# A minibinder at the acidic face of an archease-like protein

The target is an archease-like protein from Parabasalia, or possibly one domain of it. Its site is a helical surface rich in acidic residues and tyrosines, bordered by strands and loops.

Target sequence: MYTEAKWEFIDHPADIQLHAWGPQPDVTLEQLGKAFFEVMFETDNFKEETTHSISVKGKDAQNLLYNFLDEWLYVFDAEDFVATRIKVTKCDFVNLEIEATGYGELFDMKKHADFRRTEVKAITYASMKVDTTPGASEFYVILDL

Starting minibinder, 63 residues: RSLEEIAEDELRRVAASNPDFRNIEFTPEDIEEFRRLVRRRGAGVDEALFLRFLRHLERRKNQ

Predicted structure:
Amino acid sequence: MYTEAKWEFIDHPADIQLHAWGPQPDVTLEQLGKAFFEVMFETDNFKEETTHSISVKGKDAQNLLYNFLDEWLYVFDAEDFVATRIKVTKCDFVNLEIEATGYGELFDMKKHADFRRTEVKAITYASMKVDTTPGASEFYVILDL
Amino acid sequence: RSLEEIAEDELRRVAASNPDFRNIEFTPEDIEEFRRLVRRRGAGVDEALFLRFLRHLERRKNQ
């Protein structure tokens, strides 16, 4: 029987925060995309056997970054595609467009079961930072797991 | 009823209940893509997957 009203925080699994930086936005996006796939898989054990390209637009810089990662998440959902390397072929934070090609292979339980890490449920806007400053590009994104 | 048919009904309920997706219209191709997604994910089919599909579909229709 409770004799008084109380509250607490209960520890829960877990967000992860991705942090990528670089000399310009395109190579910083490439690192962010690599970090995204590294959450789900140990990608050193995946080969560059196939490619998958994405094209996204955004309403603003944060929505553009959100859509860049969320489209890679969808490509994994739909095709089992895991990129080990990403090349950004268009990076336009003025007109809010990104095009990129991922190099990797399809997840195969027989080959890759031991290289799984964790599932990503969603990209979030929580604490998102999009800094495209020349010479010092920097992105922060929290993923919901 | 099949898993795909059950999941399609749930997709439509999730879309109708979310202001971001209430007006989305599914083509036959969209539904086949969704059914293929359900077959691939099997035990991983949940509301989070439906929302990821809906976000992808909205992006495609707005580009």

All structures and binding effects described here are computed predictions, not experimental measurements. Each candidate edits the binder and is compared with the baseline, the best design so far.

## The target's helix and the Asp80 loop

Problem: What happens with lysine in place of Glu33, asparagine in place of Arg41 and arginine in place of Phe53?

Solution: Predicted affinity falls. Positions 33 and 53 give up their hydrogen bond and packing with target Tyr74, and position 41 its salt bridge to target Asp80. In a shifted pose, Lys33 reaches target Glu79 and Asn41 target Glu119, apparently too little compensation.

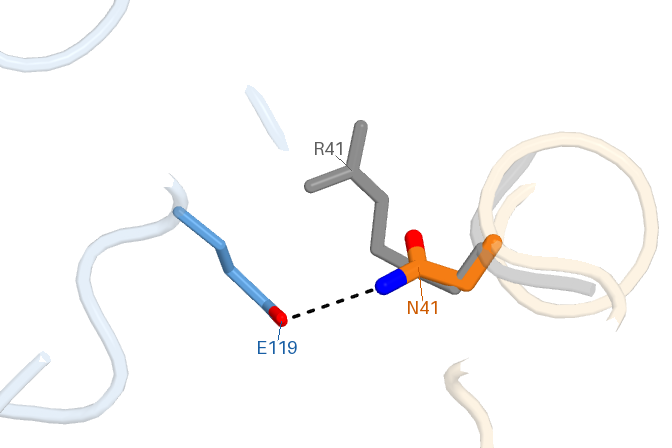
Asparagine (orange) in place of Arg41 (gray, overlaid on the new pose), with target Glu119 (blue). Only one of the repeated predictions is pictured each time, with dashes for its possible hydrogen bonds; the text follows the consensus of the predictions, so the two can differ.

Problem: What about histidine in place of Arg41, valine in place of His56 and tyrosine in place of Arg59?

Solution: Predicted affinity falls sharply, and no reliable complex emerges. His56 hydrogen-bonds to target Glu71, and Arg59 pairs with target Asp70 and Glu71. Uncharged replacements may suit these acids poorly.

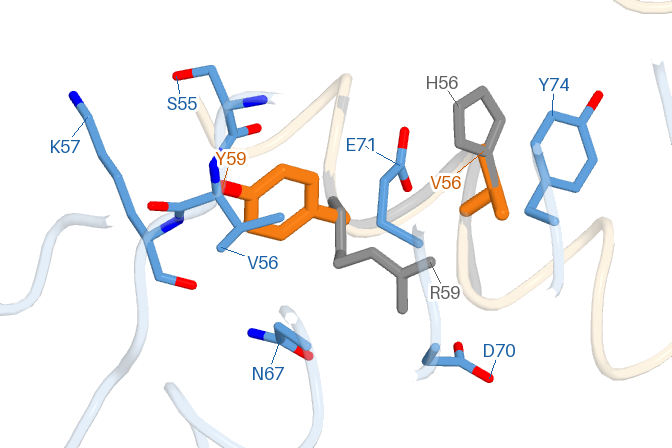
Tyrosine at 59 and valine at 56, overlaid on the baseline pose near target Asp70, Glu71 and Tyr74.

Problem: How does the binder fare with threonine in place of Ser2, lysine in place of Arg40, histidine in place of Arg41 and glutamine in place of Ala48?

Solution: Predicted affinity rises, making this the baseline. Lys40 keeps the salt bridge to target Asp80, while its hydrogen bond moves from the backbone of target Ala78 to that of Asp77. His41 trades its salt bridge for packing and a backbone hydrogen bond at target Asp77. Positions 2 and 48 make little or no contact, though no edit is isolated.

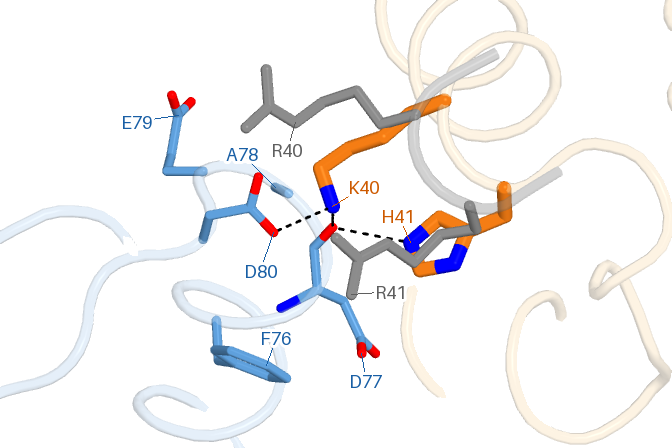
Lysine at 40 and histidine at 41, with target Asp77, Ala78 and Asp80.

## Between the target's helix and strands

Problem: What follows from arginine in place of Glu10 and glutamine in place of Arg59?

Solution: Predicted affinity rises, and both edits join the baseline. Arg10 has no stable target partner. Gln59 leaves target Asp70 and Glu71 for a strand, lying against target Val56 and hydrogen-bonding to the Lys57 backbone. Binder Arg52 now pairs with target Asp70, and binder Asp20 with target Lys59, so the neutral amide may permit a better arrangement of charges.

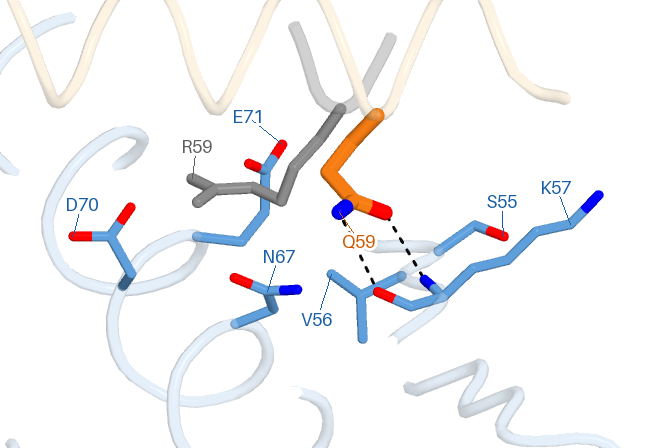
Glutamine in place of Arg59, with target Val56, Lys57, Asp70 and Glu71.

Problem: What comes of tryptophan in place of Glu33, isoleucine in place of Phe53, tyrosine in place of His56 and serine in place of Gln59?

Solution: There is a steep fall in predicted affinity, with no dependable pose. Glu33, Phe53 and His56 all contact target Tyr74, so replacing them together probably disrupts the fit around its ring.

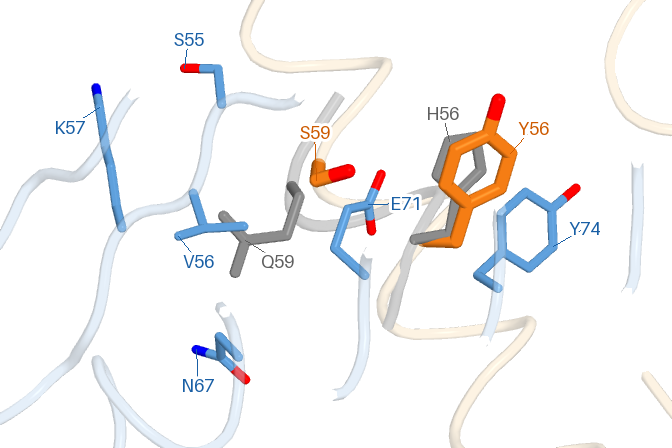
Serine at 59 and tyrosine at 56, overlaid on the baseline pose near target Val56, Glu71 and Tyr74.

Problem: What about phenylalanine in place of Leu37, serine in place of Arg55 and glutamate in place of Gln59?

Solution: Predicted affinity falls heavily, and the binder's placement is uncertain. Serine cannot reproduce Arg55's salt bridge to target Asp70, glutamate adds negative charge near an acidic surface, and phenylalanine may crowd target Asp77 and Ala78.

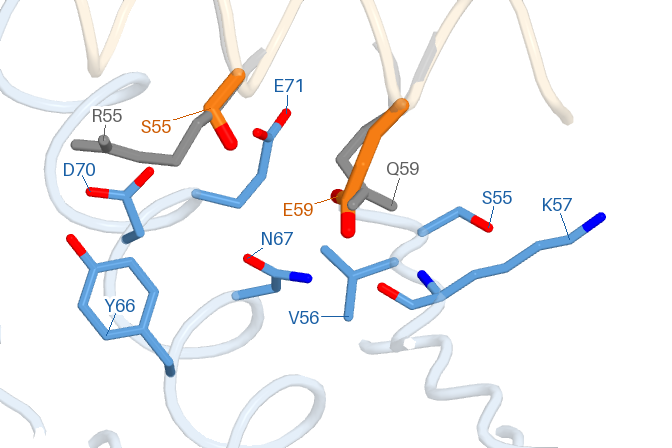
Glutamate at 59 and serine at 55, overlaid on the baseline pose near target Val56, Tyr66 and Asp70.

Problem: How do histidine in place of Gln48, tyrosine in place of Arg52 and leucine in place of Arg55 perform?

Solution: Predicted affinity falls far, without a convincing complex. Both arginines pair with target Asp70, and Arg52 also with target Asp77. Losing their positive charges is a likely cause.

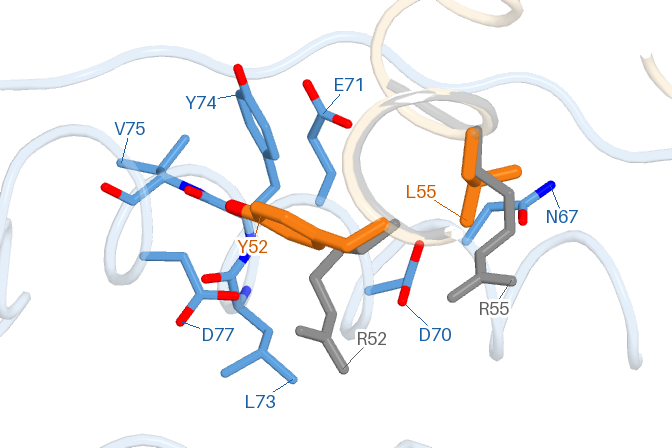
Tyrosine at 52 and leucine at 55, overlaid on the baseline pose near target Asp70, Tyr74 and Asp77.

Problem: What happens with asparagine in place of Gln48 and arginine in place of Gln59?

Solution: Predicted affinity falls sharply. Position 48 still only grazes the target. Arg59 regains target Asp70 and Glu71 but leaves the strand, and the salt bridges from binder Asp20 to target Lys59 and binder Arg52 to target Asp70 vanish. The two arginines may compete for one acid.

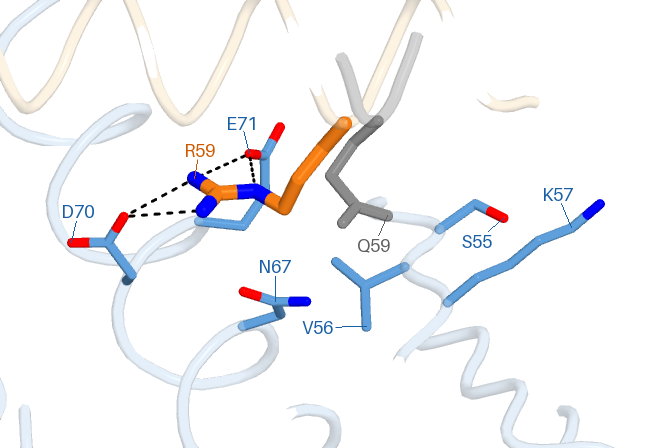
Arginine in place of Gln59, with target Val56, Asn67, Asp70 and Glu71.

Problem: What is the effect of valine in place of Glu33 and tryptophan in place of Gln63?

Solution: Predicted affinity falls. Where Gln63 hydrogen-bonds to target Ser55, tryptophan bonds to that residue's backbone and spreads over target Ser55, Val56, Lys57 and Glu97. Valine, however, cannot hydrogen-bond to target Tyr74, a loss that may outweigh the added packing.

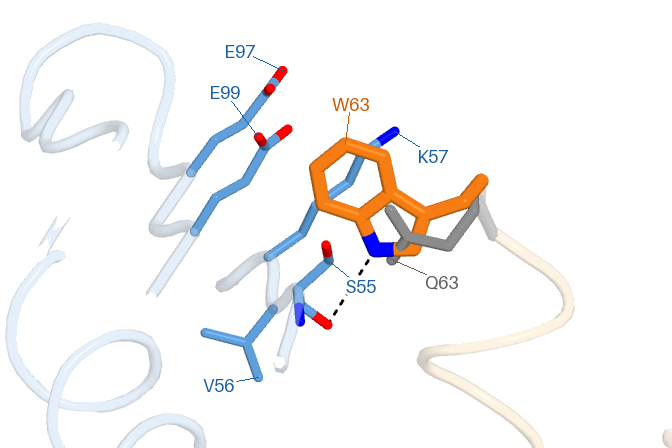
Tryptophan in place of Gln63, with target Ser55, Val56, Lys57 and Glu97.

Problem: What about glutamate in place of Asp20, aspartate in place of Leu37 and lysine in place of Arg52?

Solution: A large fall in predicted affinity follows, with no trustworthy pose. Leu37 rests against target Asp77, which would probably repel an aspartate. The other edits preserve charge but change reach, possibly straining salt bridges.

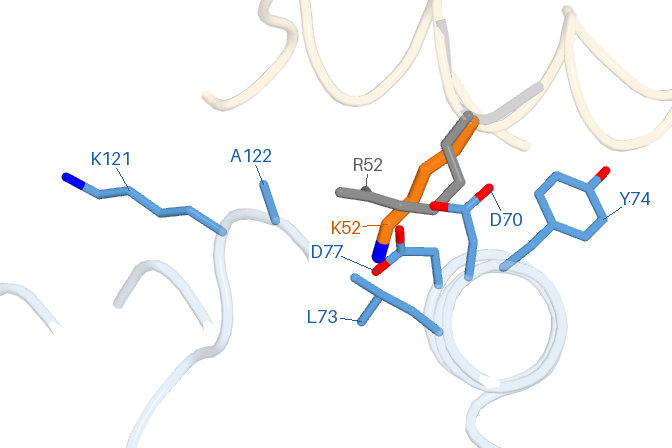
Lysine in place of Arg52, overlaid on the baseline pose near target Asp70, Asp77 and Lys121.

Problem: What do tryptophan in place of Glu33 and threonine in place of Gln59 do?

Solution: Predicted affinity falls steeply, leaving the pose unresolved. Tryptophan may be too bulky beside target Tyr74, and threonine too short to reach the backbone of target Lys57.

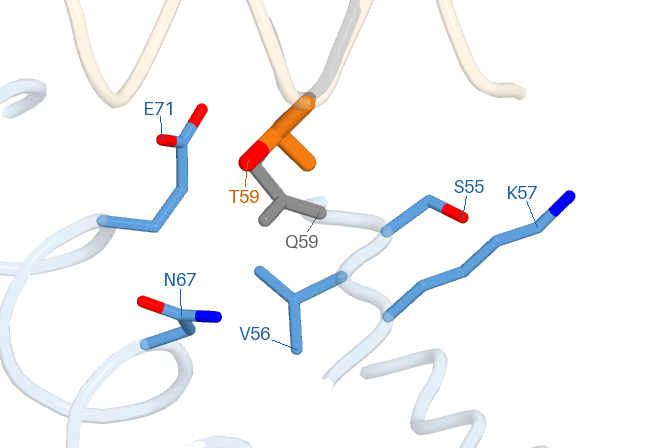
Threonine in place of Gln59, overlaid on the baseline pose near target Val56 and Lys57.

## Around target Asp70 and Asp77

Problem: How does the binder respond to arginine in place of Gln48 and tyrosine in place of Leu49?

Solution: Its predicted affinity falls greatly. Arg48 lies against target Lys121, which glutamine only brushes, and Tyr49 meets target Asp77 as leucine does. No lost contact explains the result, though neighbouring positive charges or tyrosine's bulk might contribute.

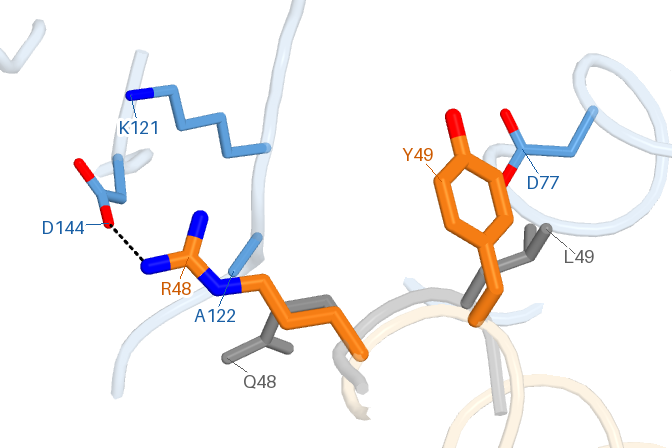
Arginine at 48 and tyrosine at 49, with target Asp77 and Lys121.

Problem: What comes of leucine in place of Glu33, tyrosine in place of Arg52 and leucine in place of Arg55?

Solution: Predicted affinity falls sharply, and no clear binding mode appears. Both arginines' salt bridges to the target helix are again impossible, as is Glu33's hydrogen bond to target Tyr74. Greasier side chains seem poor substitutes here.

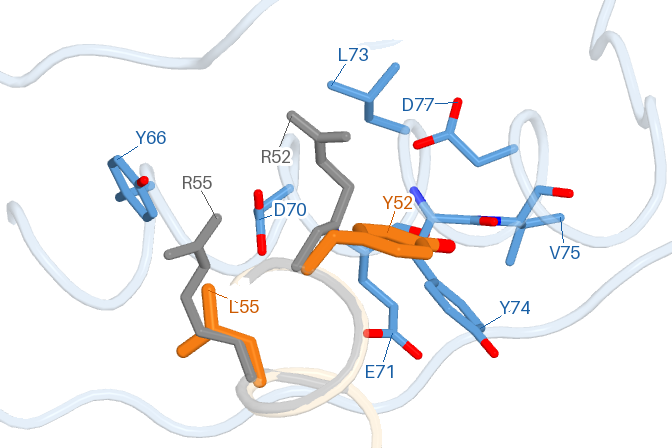
Tyrosine at 52 and leucine at 55, overlaid on the baseline pose near target Tyr66, Asp70 and Asp77.

Problem: What happens with arginine in place of both His41 and Gln59?

Solution: Predicted affinity falls a long way. Arg41 swaps histidine's packing and hydrogen bond at target Asp77 for a salt bridge. Arg59 returns to target Asp70 and Glu71, and again binder Arg52 loses target Asp70 and binder Asp20 loses target Lys59. The repetition implicates Arg59, although it never changes alone.

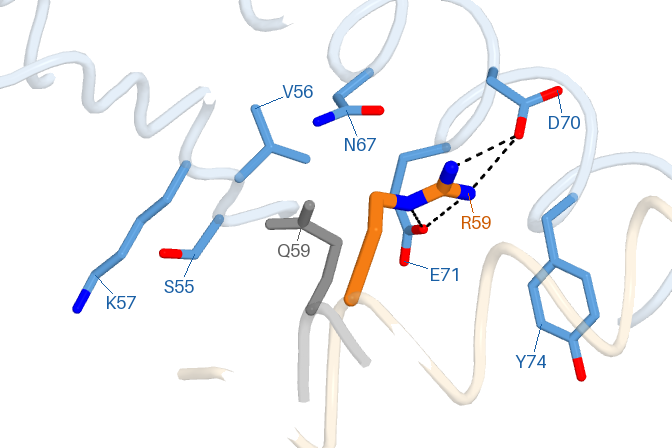
Arginine in place of Gln59, with target Lys57, Asp70 and Glu71.

## The binder's framework and the interface edges

Problem: What about proline in place of Leu3, methionine in place of Ile24 and leucine in place of Ile31?

Solution: Predicted affinity rises, and this candidate becomes the baseline. None of these positions holds a lasting target contact before or after, so the interface offers no explanation. An effect on the binder's own fold is possible.

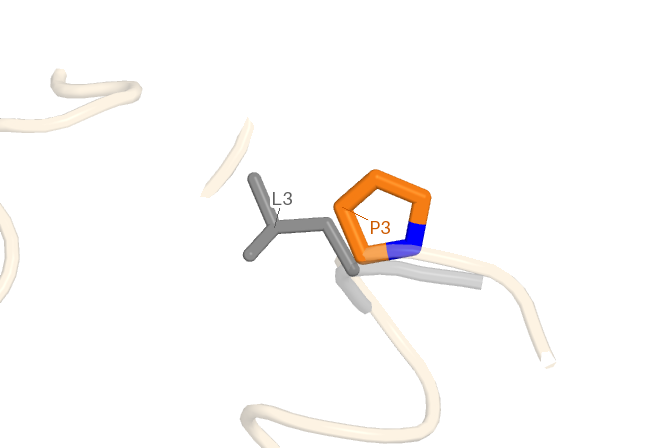
Proline in place of Leu3, with no target residue near enough to draw.

Problem: How do valine in place of Glu33, serine in place of Lys40 and methionine in place of Gln59 fare?

Solution: Predicted affinity falls heavily, and the binder cannot be placed reliably. The new side chains lack the chemistry for the hydrogen bond to target Tyr74, the salt bridge to target Asp80 and the amide bond partnership with the target Lys57 backbone, respectively, which may loosen the whole interface.

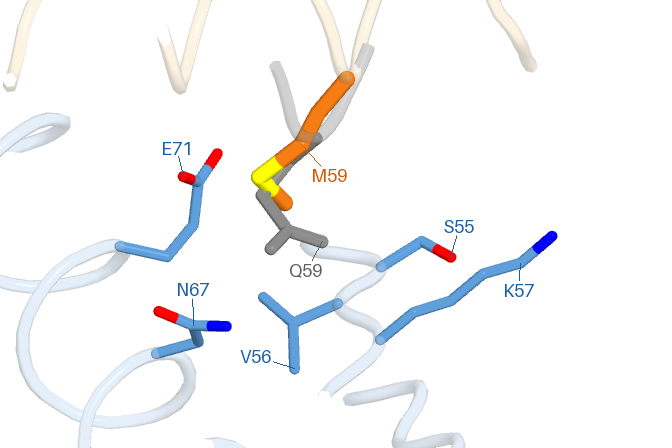
Methionine in place of Gln59, overlaid on the baseline pose near target Val56 and Lys57.

Problem: What follows from lysine in place of Arg52, asparagine in place of Gln59 and threonine in place of Gln63?

Solution: Predicted affinity falls steeply. Asn59 still holds the strand, and Thr63 trades a hydrogen bond to target Ser55 for packing against target Lys57. Lys52 keeps target Leu73 and Asp77 but loses Asp70, Tyr74 and Lys121, while binder Leu37 and Leu49 slip off target Asp77. Lysine's single amine probably cannot span what arginine's broad guanidinium group does.

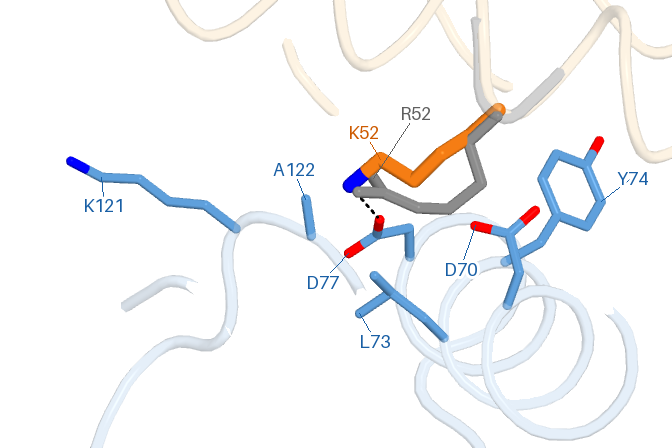
Lysine in place of Arg52, with target Asp70, Leu73, Tyr74, Asp77 and Lys121.

## What this target wants from a binder

The best design carries Thr2, Pro3, Arg10, Met24, Leu31, Lys40, His41, Gln48 and Gln59. Its interface is confidently modelled, and its predicted affinity is far above that of the start.

Final sequence: RTPEEIAEDRLRRVAASNPDFRNMEFTPEDLEEFRRLVRKHGAGVDEQLFLRFLRHLEQRKNQ

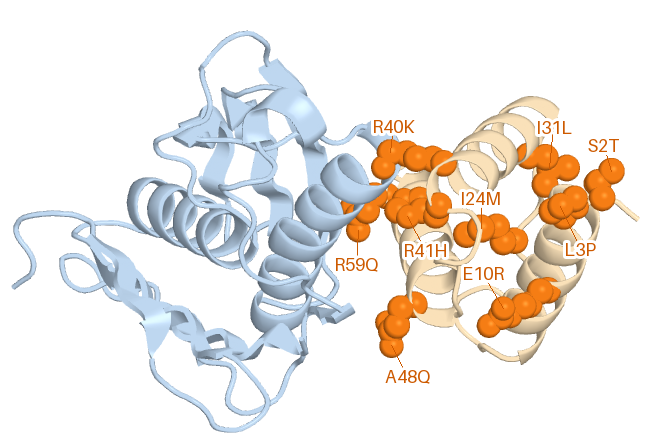
The final complex, with the target pale blue, the binder pale orange and side chains changed from the start as orange spheres.

Because edits come in groups, preferences at single positions are inferences. The predictions favor arginine at binder position 52, spanning target Asp70 and Asp77, and at 55, beside target Tyr66 and Asp70. Around target Tyr74 they favor hydrogen-bonding Glu33 and the rings of Phe53 and His56. Toward target Asp77 and Asp80, they favor leucines at 37 and 49 for packing, with Lys40 and His41 bonding to the target backbone.

At binder position 59 they favor neutral glutamine reaching the target strand, an arrangement in which Asp20 also pairs with target Lys59. They disfavor arginine at 59, new acids facing the acidic helix, removal of the central arginines and disturbance around target Tyr74. Even on an acidic site, positive charge appears to help only where it has a suitable partner.